A lone tryptophan, the only aromatic residue of the site, lay beside a surface made mostly of alanine, glycine, serine and threonine in loops and strands. The site belonged to a DUF2807 domain-containing protein from Myxococcales.

Target sequence: MSPTTRTVTISLLGLALCPWLAACTRGSGVHATETRSTPGFTAIDVGNAIALEVEVGPATRVEVEGDDNVVPKVRTEVEGDTLRLALPGSVVTSLPLTVHVTTPALHELDASGASTVDVRGLTGERLDVELDGASTARLQGELGALDADVSGASTLRAAELAARAVDVEAGGASTAEVHATESLDADASGASTVRYHGQPATLHRNASGASKVEPAS

The starting design was a helical minibinder of 67 residues: SEEAEFLQEAKEEFEAVETVEEFHEVKDKMVAKFQGNMVFANNAELEKAFLAEIDKAVKKLAEKAAQ

Here is the predicted structure of the unmutated complex.
């Protein structure tokens, strides 16, 4: 029983035994932007560690920003009415990887992985939001309805999104901050937290496990 | 590896949690580290393992609350 042989081997072959770094694309550190031509869309699905910045406005635009050797690898494909943002393969970035989107309408947002999302200028009748993994979304504007499902270790920051009706489910270790002006239906489970702004006349709250649903202030 | 060190830190931090307040402090810290480290960008297995550690801590807290 010799406890010492394994450690020496690891030291000498550390770079060779780190296949993720040796097999992956490393960001150049050289900044690039690339405008993508897409059909129109009303839904966005974002994953990986992509930072997504969305402005609701009168044109459709998709622009990818980051390392010049990583930007071309970002997929920006529209399937049905959904823009799918993904970075396939093993990539280690040197510069932030950001996708800038302008769209006339957004009805659905699905974020996963370690993605971060900032949406501003929201208007219209409704938005359906699903956050999974360790994703974060900040939403700003005004809506008729917000339907949010927040799970994993994800975070929804929607204090600046005034919605008349809010339906929110928070599970796992997630956190959701919402703003309801007329009605709120909030369900929290696991060790999740829902905090709400506004004084909705209709209020239904359910909390199980080590979760809570509480007014923000 | 950087990934293995992160997972080991997560395991140790979440195992030490005794209250819901401590859990959220640890969870926020570890999520910020996960989101801020570009090495983790496309590592789905690391994400799955990290969320599994969080889920274990969530279940422990929920069981304690039922007592």
């Amino acid at each position: 029983m010799s406890p010492t042989t394994r450690t020496v081997t690891i030291s000498l072959l550390g770079l060779a035994l780190c296949p993720w770094l040796a097999a992956c694309t490393r960001g150049s550190g050289v900044h690039a932007t690339e405008t993508r031509s897409t059909p129109g869309f009303t839904a966005i699905d974002v994953g990986n560690a992509i930072a997504l910045e969305v402005e609701v406005g009168p044109a459709t635009r998709v622009e990818v920003e980051g390392d010049d050797n990583v930007v071309p690898k970002v997929r920006t494909e529209v399937e049905g009415d959904t823009l799918r943002l993904a970075l396939p393969g093993s990539v280690v970035t040197s510069l932030p990887l950001t996708v800038h989107v302008t769209t006339p309408a957004l009805h659905e947002l699905d974020a996963s992985g370690a993605s971060t999302v900032d949406v501003r200028g929201l208007t219209g009748e409704r938005l359906d939001v699903e956050l999974d993994g360790a994703s974060t979304a900040r939403l700003q504007g005004e809506l008729g309805a917000l339907d949010a499902d927040v799970s994993g270790a994800s975070t929804l920051r929607a204090a600046e999104l005034a919605a008349r009706a809010v339906d929110v489910e928070a599970g796992g270790a997630s956190t959701a901050e919402v703003h309801a002006t007329e009605s709120l239906d909030a369900d929290a489970s696991g060790a999740s937290t829902v905090r709400y702004h506004g004084q909705p006349a209709t209020l239904h709250r359910n909390a199980s496990g080590a979760s809570k649903v509480e007014p923000a202030s | 590896s950087e990934e293995a060190e992160f997972l080991q830190e997560a395991k140790e931090e979440f195992e030490a949690v005794e209250t819901v307040e401590e859990f959220h402090e640890v969870k926020d810290k570890m999520v910020a580290k996960f989101q801020g480290n570009m090495v983790f960008a496309n590592n789905a297995e690391l994400e799955k393992a990290f969320l599994a550690e969080i889920d274990k801590a969530v279940k422990k807290l929920a069981e304690k609350a039922a007592q």

All structures and binding effects described here were computed, and none was measured.

The first mutant combined V31→F and E47→L. In the binder's second helix, V31 had grazed target A134 and A153, while E47, in the fourth, had rested on target G113. Predicted binding came out far weaker than for the starting design, which was retained. F31 pressed on target A134 and L47 still met G113, but binder F34 lost A134 and Q35 lost its hydrogen bond to target T136. The new ring may have crowded its neighbours.

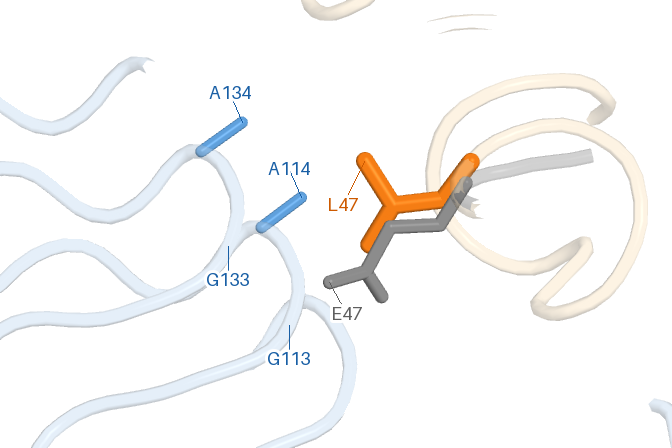
E47→L near target G113, A114, G133 and A134, with the old side chain gray, the new one orange and target residues blue. Dashes in these pictures mark polar contacts in a single prediction; the text follows the consensus of the predictions, so the two can differ.

V20→L lengthened a second-helix residue that had only brushed target A210. Relative to the start, modelled binding improved, and the mutation was kept. Leucine lay against target A191, A210, S211 and K212, and binder H24 gained a hydrogen bond to target T193. The extra reach probably buried surface that valine had left exposed.

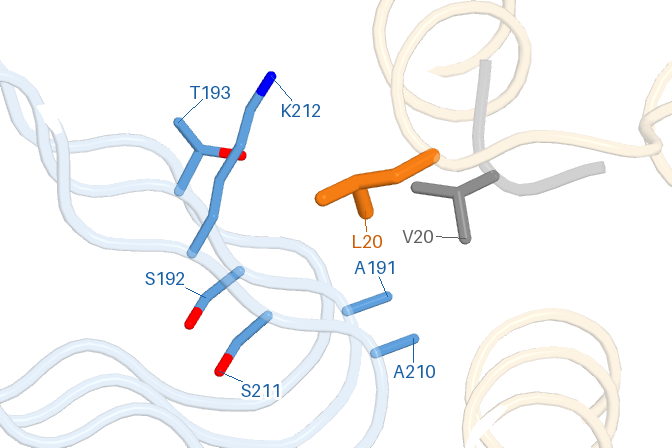
V20→L beside target A191, A210, S211 and K212.

K27→Y was paired with A62→G. Binder K27 had lain across target A153 and A173, hydrogen bonding to T155, T175 and the A173 backbone, while A62 had touched target G209. Compared with the best design so far, the pair produced far looser predicted binding and was dropped. The mutant could not be placed reliably, so its contacts were unknown. Losing lysine's bonds or destabilizing the fourth helix with glycine could each have contributed.

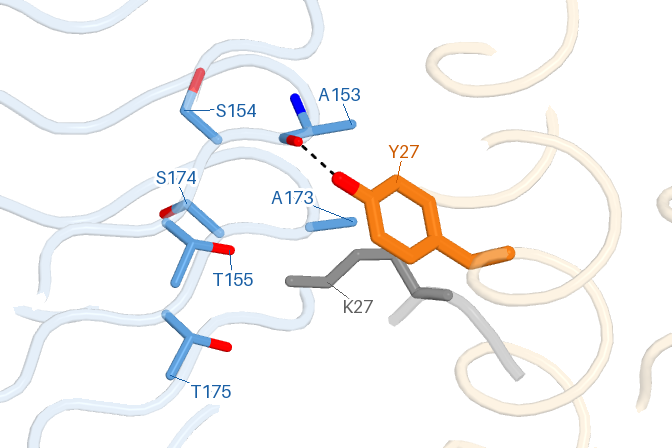
K27→Y with target A153, T155, A173 and T175.

F23→L and E47→G shrank binder side chains that had met target A173 and A191, and target G113, respectively. Computed binding went up, and both were carried forward. L23 retained only A173, and G47 made no lasting contact. Binder H24, Q35 and N42 gained contacts with target T175, T116 and T93 respectively, although L20 left target A210 and K27 lost its backbone bond. Smaller side chains may have let the helices settle differently, but neither mutation was tested alone.

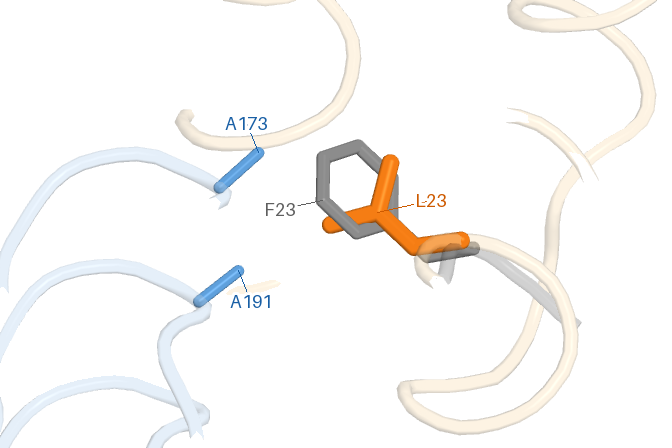
F23→L beside target A173 and A191.

L20→W enlarged the leucine lying against target A191, S211 and K212. With tryptophan, predicted binding came out far weaker than for the best design so far, so leucine stayed. The ring met target A191 and A210, while binder L23 lost target A173 and H24 lost T175 and T193. With valine apparently too short and tryptophan too bulky, the position seemed to suit an intermediate size.

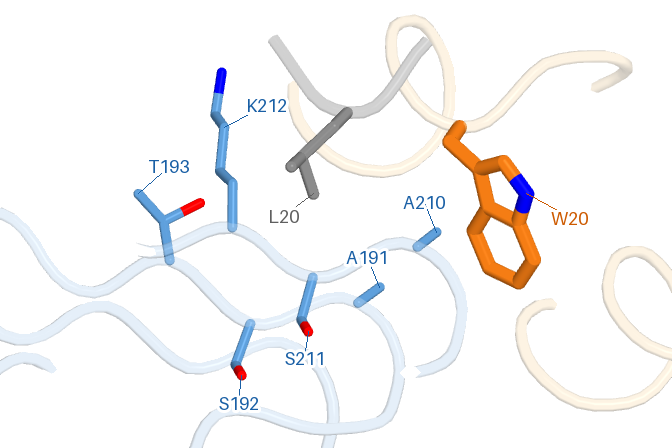
L20→W with target A191, A210, S211 and K212.

The next mutant carried F34→Y and F50→M. Binder F34 had covered target A114 and A134, whereas F50 had no regular partner. Modelled binding persisted essentially unchanged, and neither was adopted. Tyrosine covered the same alanines and methionine only skimmed A134, suggesting that the added hydroxyl offered this nonpolar patch little.

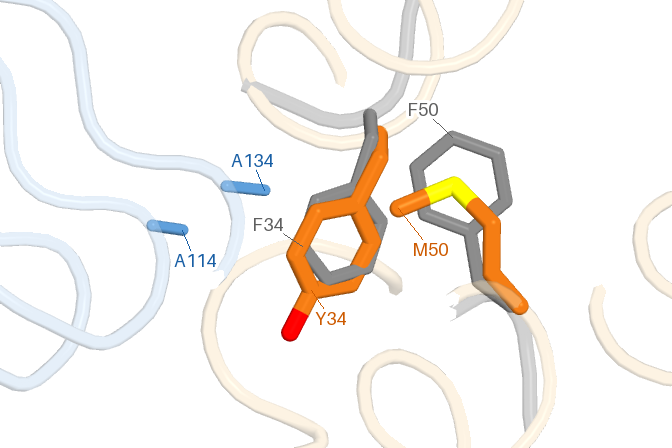
F34→Y and F50→M near target A114 and A134.

L61→Y and A62→G altered the fourth helix, where L61 had lightly touched target A191 and A210, and A62 had grazed target G190, G209 and A210. The pair produced looser predicted binding than the best design so far and was discarded. Y61 settled on A210, but binder A65 lost that contact. Tyrosine may merely have traded one contact for another while glycine weakened the helix.

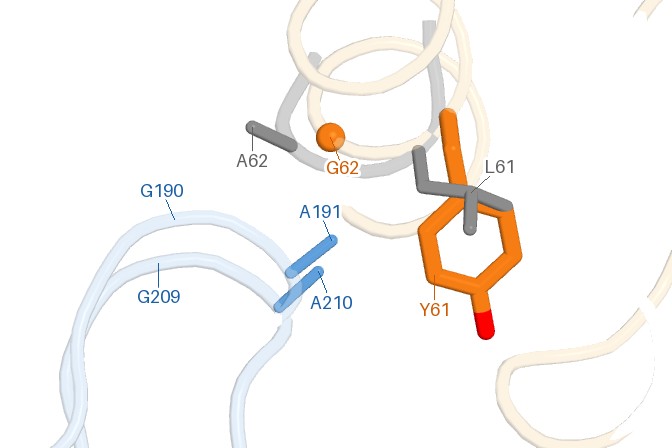
L61→Y and A62→G by target G190, A191, G209 and A210.

D28→N came with V31→I. Binder D28 had scarcely reached target T155, and V31 had been resting on target A134. Computed binding went sharply down, and both were rejected. N28 made no stable contact and I31 stayed on A134, but binder K27 lost its bond to T155 and H24 left target T175. Either the acid had helped position the lysine, or even slightly more bulk at position 31 may have disturbed the fit.

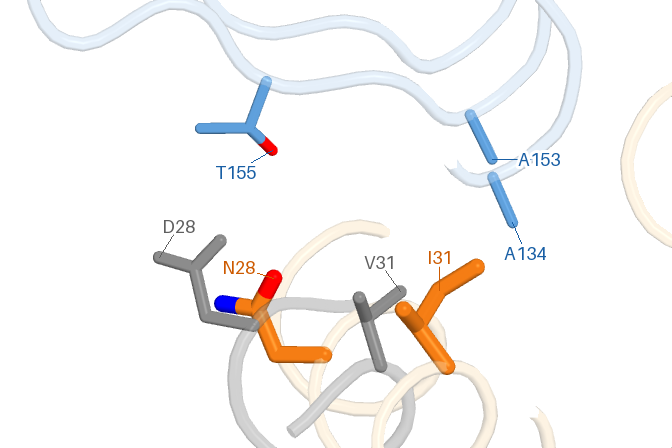
D28→N and V31→I near target A134, A153 and T155.

M38→P and A62→E changed a third-helix methionine that had leaned on target T93 and the alanine near target G190. Predicted binding came out stronger, and this mutant became the best design so far. Proline contacted target V92 as well as T93, and glutamate lay against G190, although binder N42 lost its bond to T93. A compact, rigid ring may have suited that loop, but the gain could have come from either mutation.

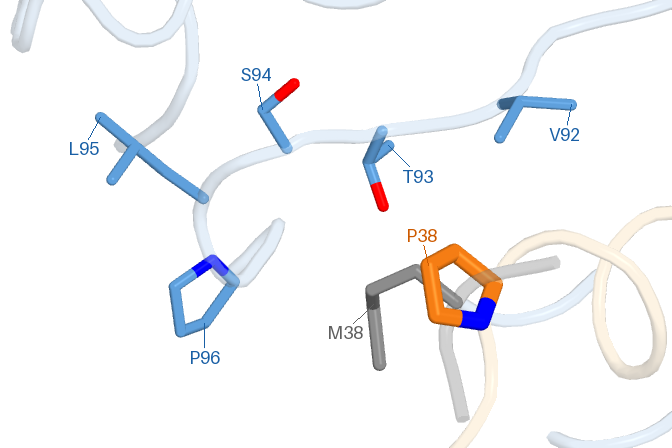
M38→P beside target V92 through P96.

H24→M was combined with V39→M. Binder H24 had touched target T175 and S192 and hydrogen bonded to T193 and the A191 backbone, while V39 had brushed target V92. Modelled binding remained about the same, and neither was kept. M24 lay along target T193 and R195, and M39 remained marginal. Nonpolar contact perhaps compensated for the lost bonds.

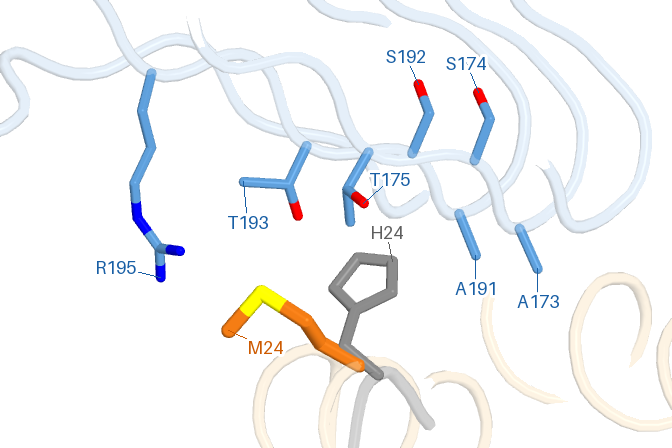
H24→M with target T175, A191, T193 and R195.

A41→V enlarged a third-helix residue just within reach of target A49 and A114. It produced predicted binding equivalent to the best design so far, and alanine remained. Valine fitted against both target alanines, but binder F34 lost target A134, which may have cancelled the benefit.

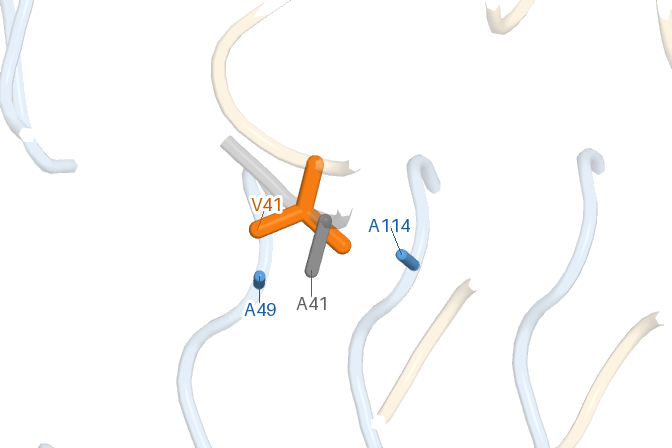
A41→V beside target A49 and A114.

H24→Q and F34→L replaced the histidine bonded to target A191 and T193 and the ring covering target A114 and A134. Computed binding stayed flat, and the pair was set aside. Glutamine bonded to target T175 and the backbones of A173, S174 and A191, while leucine hardly reached its alanines. A polar gain might have offset a packing loss.

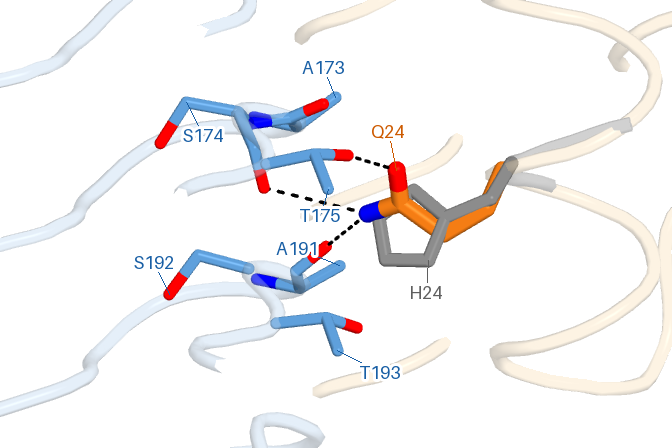
H24→Q with target A173, S174, T175 and A191.

H24→L removed the same histidine, and N42→F replaced an asparagine that had touched target V91 and bonded to its backbone. Predicted binding came out about equal to the best design so far, which stood. Leucine met target A173, phenylalanine spread over target N48, A49, L87, T93 and L97, and binder K27 lost its bond to target T175. The broader hydrophobic contact seemingly only repaid the missing hydrogen bonds.

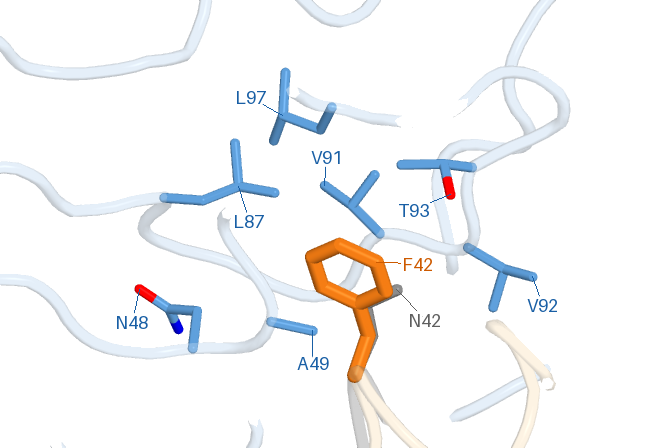
N42→F among target N48, A49, L87, T93 and L97.

V31→W, made alone, replaced the valine on target A134. Relative to the best design so far, modelled binding deteriorated greatly, and valine stayed. Tryptophan covered target A114 and A134, but binder F34 lost A134, K27 lost its bond to target T155, and H24 left T175. Every larger residue tried here had accompanied a large predicted loss, suggesting little room between helix and target.

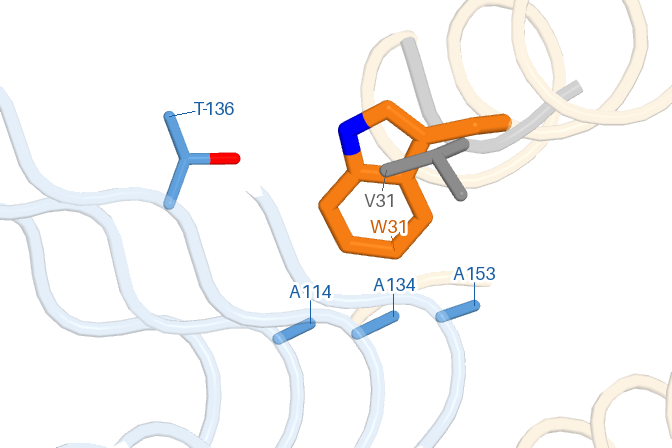
V31→W near target A114, A134, T136 and A153.

H24→Y put a larger ring where histidine had met target T175, A191, S192 and T193. It produced looser predicted binding than the best design so far and was not retained. Tyrosine kept those partners and added backbone bonds to S192 and T193, while binder L20 lost target S211 and Q35 lost target T116. Accommodating the ring may have shifted the helix, since the local contacts did not explain the decline.

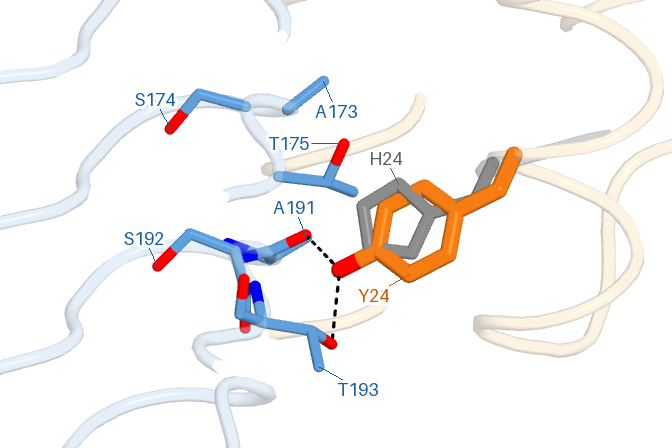
H24→Y with target T175, A191, S192 and T193.

E62→I exchanged the glutamate on target G190 for a branched hydrophobic residue. Computed binding was level with the best design so far, and glutamate was kept. Isoleucine touched target G190 and G209, so the charge appeared dispensable.

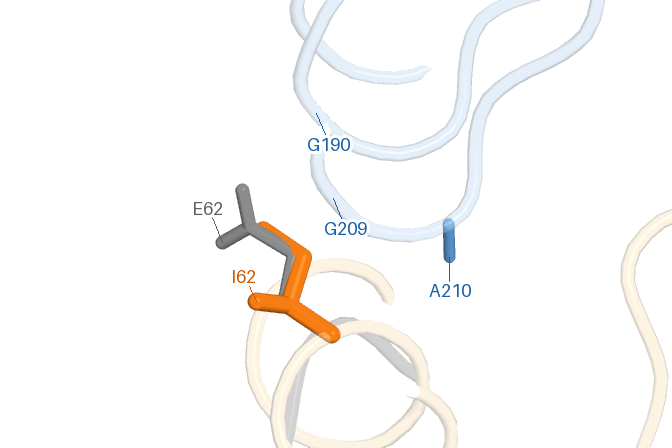
E62→I beside target G190, G209 and A210.

The best design overall carried V20→L, F23→L, M38→P, E47→G and A62→E. Its interface was modelled with confidence, and it was predicted to bind far better than the start.

Final sequence: SEEAEFLQEAKEEFEAVETLEELHEVKDKMVAKFQGNPVFANNAELGKAFLAEIDKAVKKLEEKAAQ

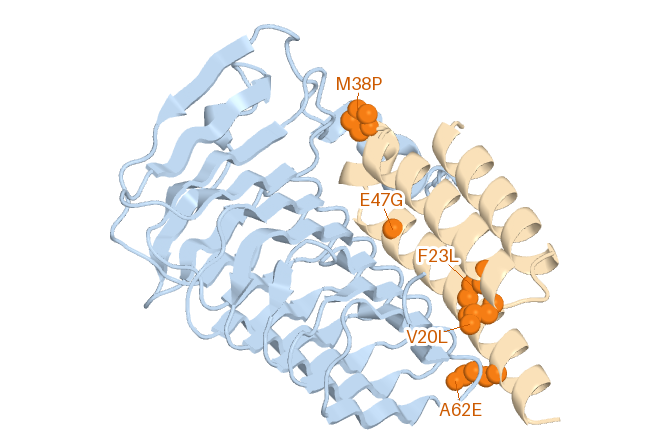
The final complex, with the target pale blue, the binder pale orange and side chains that differ from the start as orange spheres.

The predictions favored a binder that lay close against the target's small side chains. Its second helix carried much of the interface: a medium-sized hydrophobic residue at 20, valine at 31 and an aromatic ring at 34 covered target alanines, while K27 and Q35 hydrogen bonded to target threonines. Binder L51 and V58 added nonpolar cover over the target's glycine-containing loops. Leucine at 23 with glycine at 47, and proline at 38 with glutamate at 62, were favored as pairs. Binder positions 24, 42 and 62 accepted polar or nonpolar side chains in the combinations tried.

The predictions disfavored extra bulk at binder position 31, tryptophan at 20 and tyrosine at 24. Less certainly, because the mutations came in pairs, they argued against replacing K27 or D28, or placing tyrosine at 61 or glycine at 62. New contacts from a large side chain generally brought no predicted gain when its neighbours lost theirs.